Designing a minibinder against a bacterial RelE-like nuclease domain

The surface this binder covers is a patchwork: an exposed loop carrying a phenylalanine and a methionine, the charged start of one helix, the start of another, and neighbouring strands with aliphatic side chains. It belongs to a bacterial protein containing a Phage-Barnase-EndoU-ColicinE5/D-RelE like nuclease 2 domain.

Target sequence: MPFNKLKKYPDLLDIAFMSDRDRNNSLRGIFDRDITDNPDFIFRGKRIYPLKSDGVLDMDREFTHLTTEEIEIEEDGKKVKHRVFDIHRSQRLHWIRPHIEEKIDDSVIIFSATERDKKARKDVIKTYIYNKTHKYVIVLESQHGNSKGYFLLTAYYLNRGYGEKAILKKYRKRLPQIL

Starting binder, 69 residues: MSEFEKLKRVLGSSNVPLIKLIEKLEKRFKKKGMSEIFEEAVKLAIKLYLNGQIKDVEIEKILEKAEKQ

The predicted pose of the binder on its target:
């Protein structure tokens, strides 16, 4: 359990066969070290913030988004969204910090793109940190107005060949500057 | 620990729909005297899933294929 705090990129956290309780405790420890209790969680001079709930920063929502995947299931004839544990992104939770700090000596592509947020009916700027070598993506949302920073939206592993086409399509439409 | 118990841990207890589906398959294999085949098919499914070669929803397909052999 404390053994995982010693793991370094590109090694995976040893969590696959832990109980849910022990695994959650191990992952929370990594999250607190690298994000919650890290005053230098900064990308290129700008602070990275967790997701908000009702206008307030929500570390628990952020932790959930970094360790689970949203799925749709059918319940009583209706499509309902649930979050389930995702071993692939969870095993790489400690990868976020060295990517943000740009201390990775692998093929990493960083770009920004304008995307439509259909639910909010507005355009947003997303900044992608894409590790081609290890098929890993961090997605930040660039903030406008008085706040000068990012929200950490998600970080995930690309399945074998799946999803890379989507990232490269966004890359071809990239903005001239990383925002 | 059985391979199915390992799989439950890999998937997480929150993945109830998939776990229940696999429980139903385990009972079918047992009734057919195929418990050893089930264990080996689950072991393969865990390996493929952890390596990123399959999605979790494809685990059922692996088990159904093994049931027909």
């Amino acid at each position: 359990m404390p053994f995982n705090k010693l793991k370094k990129y590109p090694d995976l956290l040893d969590i696959a066969f832990m109980s849910d309780r022990d695994r959650n405790n191990s992952l929370r420890g990594i999250f607190d070290r690298d994000i919650t209790d890290n005053p230098d969680f900064i990308f290129r001079g700008k602070r990275i913030y967790p997701l908000k709930s009702d206008g307030v920063l929500d570390m628990d929502r952020e932790f959930t988004h970094l360790t689970t995947e949203e799925i749709e299931i059918e319940e009583d004839g209706k499509k309902v969204k649930h979050r389930v544990f995702d071993i692939h992104r969870s095993q790489r939770l400690h990868w976020i910090r060295p990517h943000i700090e740009e201390k990775i000596d692998d093929s990493v592509i960083i770009f920004s793109a304008t995307e439509r947020d259909k639910k909010a009916r507005k355009d947003v700027i997303k900044t992608y940190i894409y590790n081609k070598t290890h098929k890993y993506v961090i997605v930040l949302e660039s903030q406008h107005g008085n706040s000068k920073g990012y929200f950490l939206l998600t970080a995930y592993y690309l399945n074998r060949g799946y999803g890379e086409k989507a990232i490269l399509k966004k890359y071809r439409k990239r903005l001239p500057q990383i925002l | 620990m059985s391979e199915f118990e390992k799989l439950k841990r890999v998937l997480g207890s929150s993945n109830v729909p998939l776990i229940k589906l696999i429980e139903k398959l385990e009972k079918r294999f047992k009734k057919k005297g195929m418990s050893e085949i089930f264990e080996e098919a689950v072991k393969l499914a865990i390996k493929l899933y952890l390596n990123g070669q399959i999605k979790d929803v494809e685990i059922e397909k692996i088990l159904e294929k093994a049931e027909k052999q």

All structures and binding outcomes here are computed predictions, and none has been measured in an experiment. In each round, a script makes replacements in the parent, the best design so far, and the variant is compared with it.

1. P17->V/L21->Q changes two residues in the binder's second helix, neither in lasting contact with the target. Predicted binding is improved, and this variant becomes the parent. V17 and Q21 make no lasting contact here either, so the interface offers no explanation, and the gain belongs to the pair.

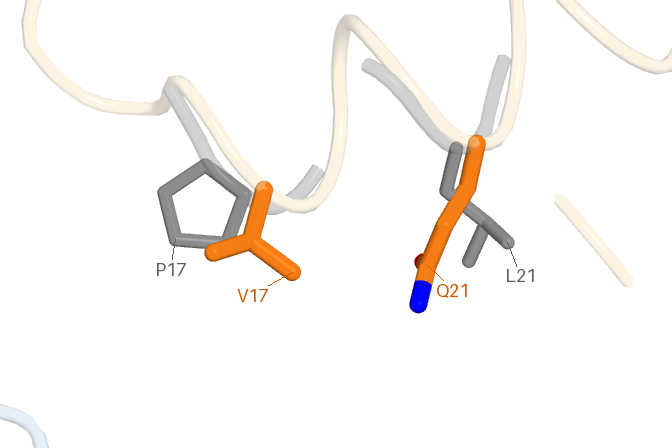
P17->V/L21->Q, with old side chains gray and new ones orange; target residues, blue in these close-ups, are too distant to be drawn here. Dashes in these pictures mark polar contacts in a single prediction; the text goes by what most predictions agree on, which may be fewer bonds.

2. Y49->A shortens a tyrosine in the third helix that rests against target I87 and H88 and hydrogen-bonds to H88 through its backbone. The result is a large predicted loss, and Y49 stays. The variant cannot be placed reliably on the target. Alanine offers the same backbone groups, so the missing ring is the likely cause.

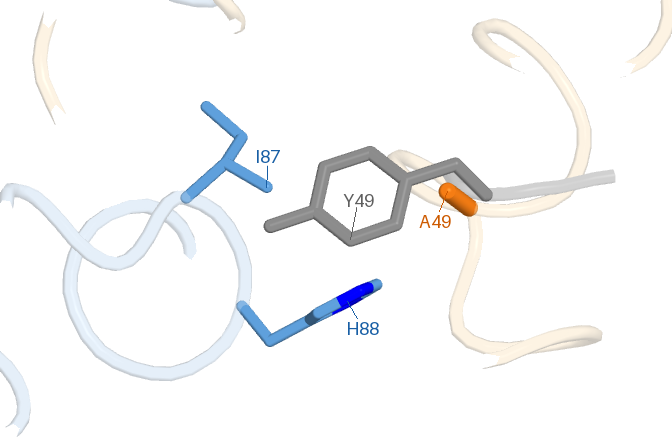
Y49->A beside target I87 and H88, with the variant overlaid on the parent's pose.

3. N15->I/N51->Q replaces a loop asparagine that grazes target V84 and a third-helix asparagine that grazes target Y157. Predicted affinity falls sharply, and both are discarded. I15 lies against target I73 and V84, Q51 still grazes Y157, and binder V17 reaches target I73 and E75. However, binder R9 loses target M18 and S19. The added hydrophobic contact may come at the expense of that loop, though neither replacement can be singled out.

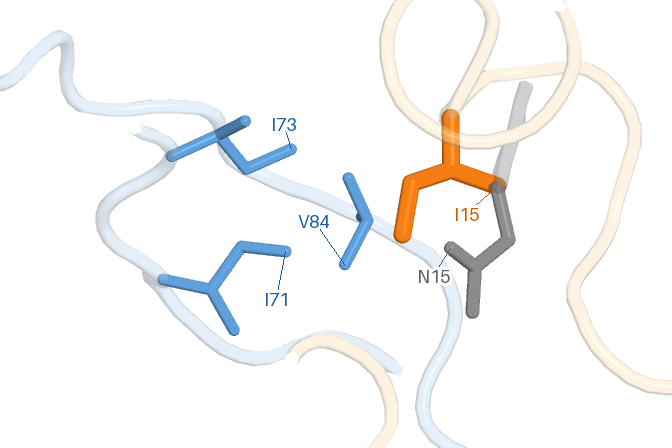
N15->I with target I71, I73 and V84.

4. S13->V alters the loop after the first helix, where serine hydrogen-bonds to target D20 through both backbone and side chain. The modelled interface deteriorates, so the parent keeps serine. V13 retains the backbone bond and touches D20, but it has no hydroxyl to offer the carboxylate, which probably accounts for the loss.

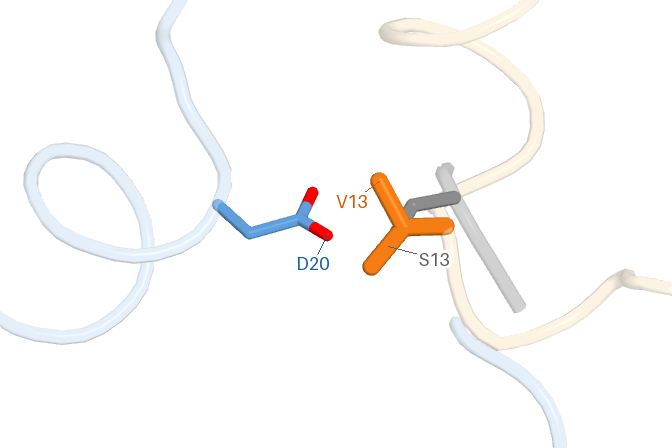
S13->V next to target D20.

5. R9->K exchanges one positive side chain for another in the first helix. The arginine lies along target F17, M18 and S19 and hydrogen-bonds to the F17 backbone, while its own backbone bonds to target R23. The change is predicted to impair binding severely and is dropped. K9 still touches F17 and bonds to R23, but the other contacts vanish. Charge alone seems insufficient: the loop appears to need arginine's reach and broad hydrogen-bonding tip.

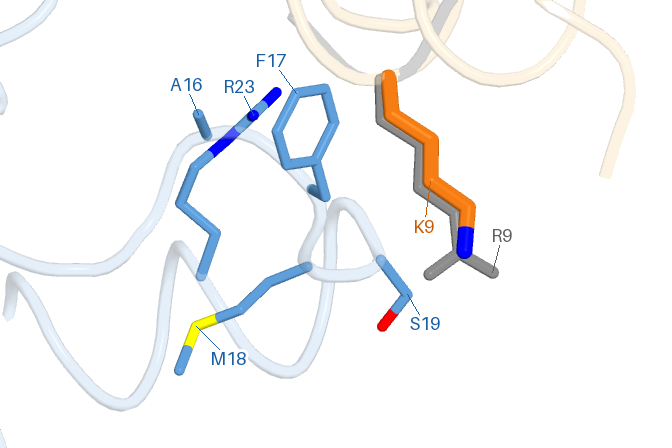
R9->K with target A16, F17, M18, S19 and R23.

6. Y49->M puts a flexible hydrophobic chain in place of the ring that meets target I87 and H88. Predicted binding is greatly reduced, and the parent stands. As with alanine, no dependable binding position emerges, suggesting that this site needs tyrosine's shape or hydroxyl as well as bulk.

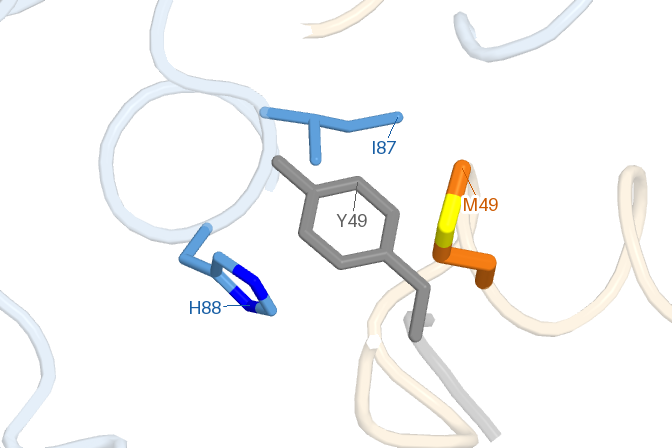
Y49->M beside target I87 and H88.

7. Q53->E adds a negative charge in the loop after the third helix, where glutamine brushes target R160. Predicted affinity rises, and E53 joins the parent. It too only brushes R160, so charge attraction is plausible, but no salt bridge appears. Elsewhere, binder N15 settles against target V84 and binder V17 against target I73, while binder L50 leaves target A16.

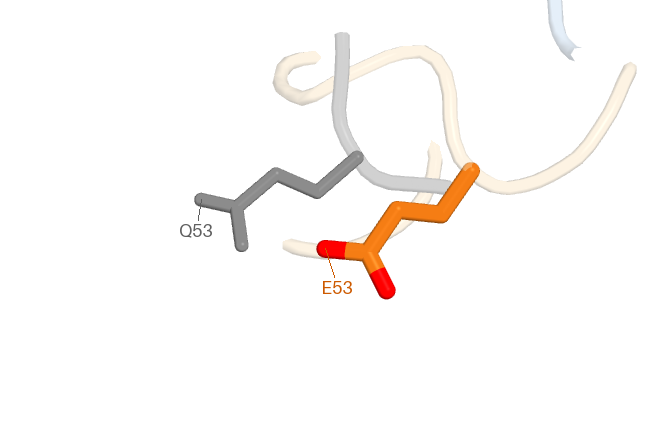
Q53->E, with no target residue near enough to be drawn.

8. L11->I/S13->F combines a change at a first-helix leucine that skims target F85 with a change at the serine bonded to target D20. This brings a steep predicted loss, and neither is kept. The binder's placement becomes uncertain. Removing the hydroxyl and adding a bulky ring beside D20 could explain it, in line with round 4, but I11 may also contribute.

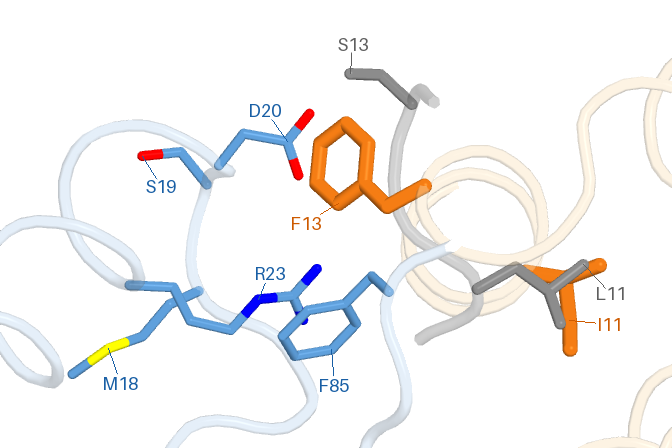
L11->I/S13->F overlaid on the parent's pose, with target M18, S19, D20, R23 and F85.

9. E58->L replaces a fourth-helix glutamate that has no persistent target contact. Predicted binding is essentially unchanged, and the parent is retained. Leucine finds no partner either, although binder L50 regains target A16. A hydrophobic side chain presumably adds little with nothing to lean on.

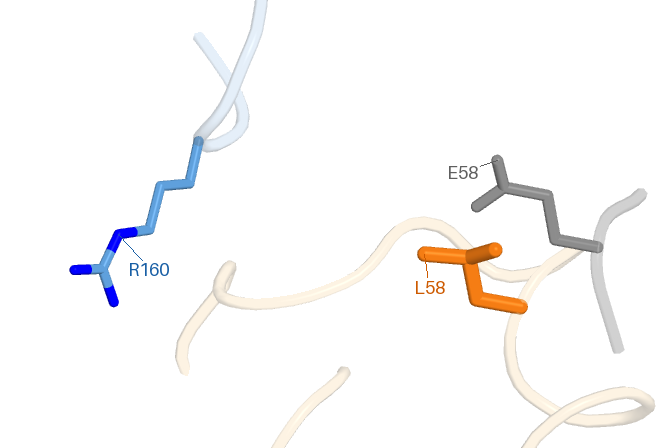
E58->L with target R160.

10. K55->D reverses the charge of a loop lysine that, in this parent, makes no sustained contact with the target. The modelled interface deteriorates badly, so lysine stays. D55 touches target R160, and the binder sits differently. Binder R9 gives up its grip on target F17, trades contact along M18 for a bond to its backbone, and forms a salt bridge with D20 close to the like-charged R23. A pull toward R160 may be drawing the binder out of a better arrangement.

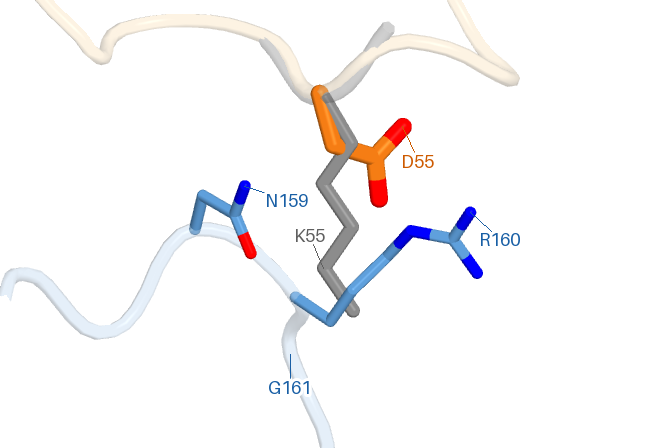
K55->D with target N159, R160 and G161, the parent overlaid on the new pose.

11. G12->S adds a side chain to a loop glycine that lightly contacts target D20, R23 and F85. Predicted affinity drops steeply, and the replacement is set aside. S12 only skims target V84, binder S13 loses its bonds to D20, and binder N15 comes away from V84. Glycine probably allows a close approach or backbone turn that positions its neighbours.

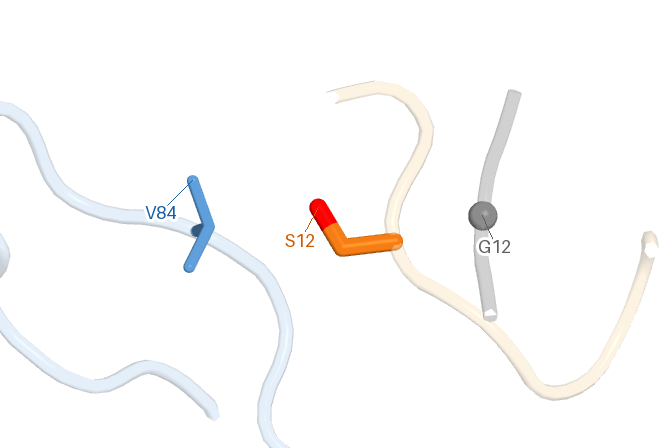
G12->S near target V84, with the parent overlaid on the new pose.

12. N15->E/D56->P changes the asparagine lying against target V84 and a fourth-helix aspartate lying against target I71. Together they are predicted to impair binding greatly, and the parent carries on. E15 hardly reaches V84, and P56 leaves I71. Binder S14 picks up V84, but binder R9 loses target M18 and binder V17 loses target I73. A looser hold on the strands is a likely cause, and either replacement could be responsible.

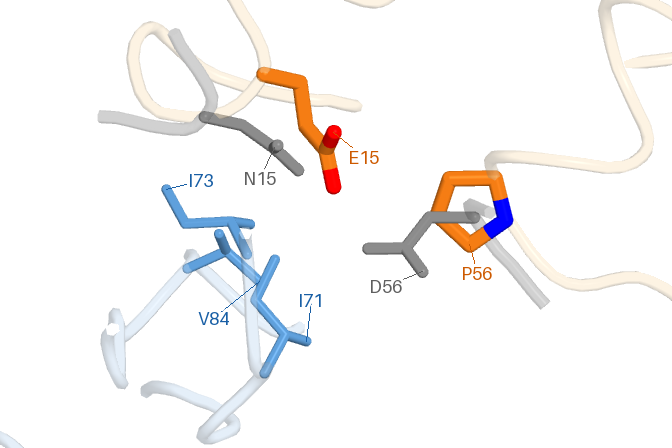
N15->E/D56->P with target I71, I73 and V84.

13. G52->V enlarges a loop glycine at the fringe of target H88, Y157, N159 and R160. Predicted binding is reduced, and glycine remains. V52 holds none of those contacts. Binder S14 and N51 gain hydrogen bonds to target H82 and N159, respectively, and binder L50 regains target A16, but Y49 no longer rests against H88. The branched side chain may distort the turn and unseat the tyrosine.

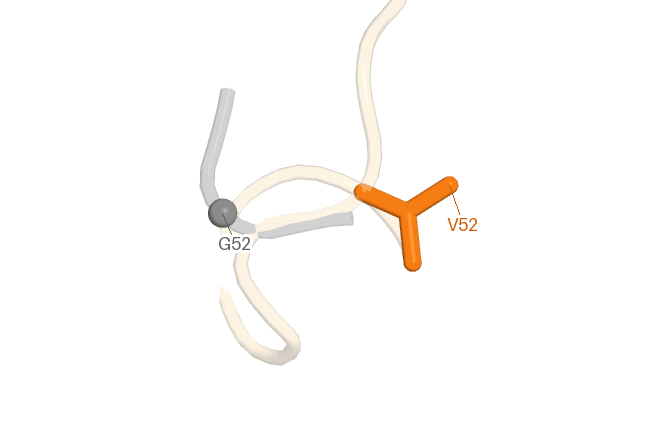
G52->V with the parent overlaid on the new pose and no target residue close enough to show.

14. V10->W/Y49->F enlarges the first-helix valine that meets target A16 and F17 and removes the hydroxyl from the tyrosine at target I87 and H88. A large predicted loss follows, and both are rejected. The model finds no convincing placement. Tryptophan may crowd the loop, or the hydroxyl may matter; this pair cannot tell us which.

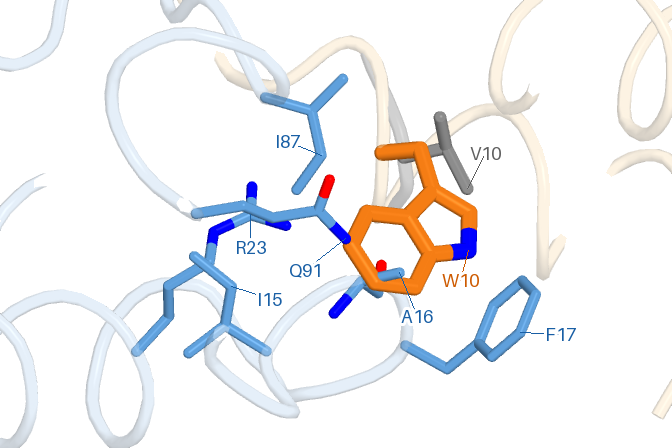
V10->W overlaid on the parent's pose, with target I15, A16, F17, R23, I87 and Q91.

15. D56->Q swaps the aspartate against target I71 for a longer, neutral side chain. The modelled interface improves, and the variant becomes the parent. Q56 also lies against I71, so the contacts alone do not explain the gain. An uncharged amide may simply be a better neighbour for isoleucine.

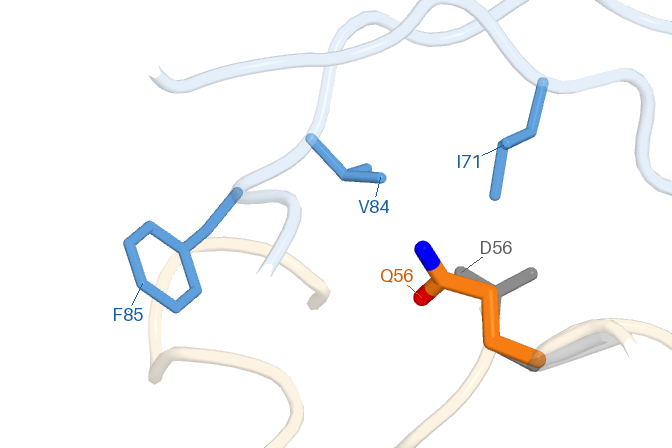
D56->Q with target I71, V84 and F85.

The best design overall carries P17->V/L21->Q/Q53->E/D56->Q. Its predicted binding is far better than that of the start, and its interface is modelled with confidence.

Final binder: MSEFEKLKRVLGSSNVVLIKQIEKLEKRFKKKGMSEIFEEAVKLAIKLYLNGEIKQVEIEKILEKAEKQ

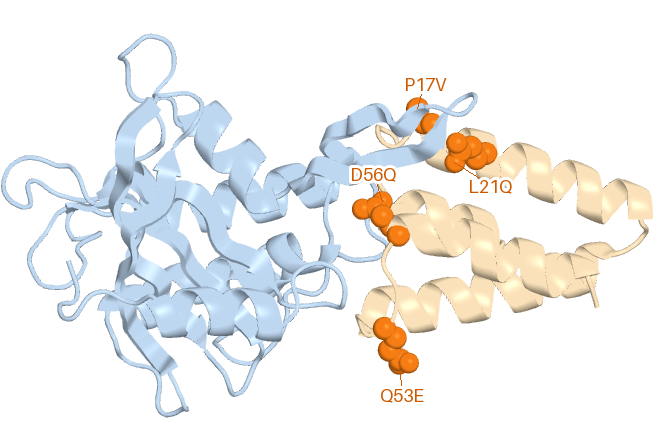
The final complex, with the target pale blue, the binder pale orange and the side chains that differ from the start as orange spheres.

What does this target want from a binder? The predictions favor arginine at binder position 9 along the target's F17 loop, with binder K6, V10 and I46 also surrounding F17. They favor serine at 13 to bond with target D20, and tyrosine at 49 against target I87 and H88, with L50 alongside.

On the strands, the final model places binder N15 against target V84, V17 against I73 and E75, and Q56 and V57 against I71, while Q21 bonds to the E74 backbone. Neutral glutamine is preferred to aspartate at 56, and glutamate to glutamine at 53, near target R160.

The predictions argue against replacing the glycines at 12 and 52, putting lysine at 9 or a hydrophobic residue at 13, removing the ring at 49, and placing aspartate at 55. New contacts do not appear to pay when they cost the binder its hold on target F17, M18 or H88.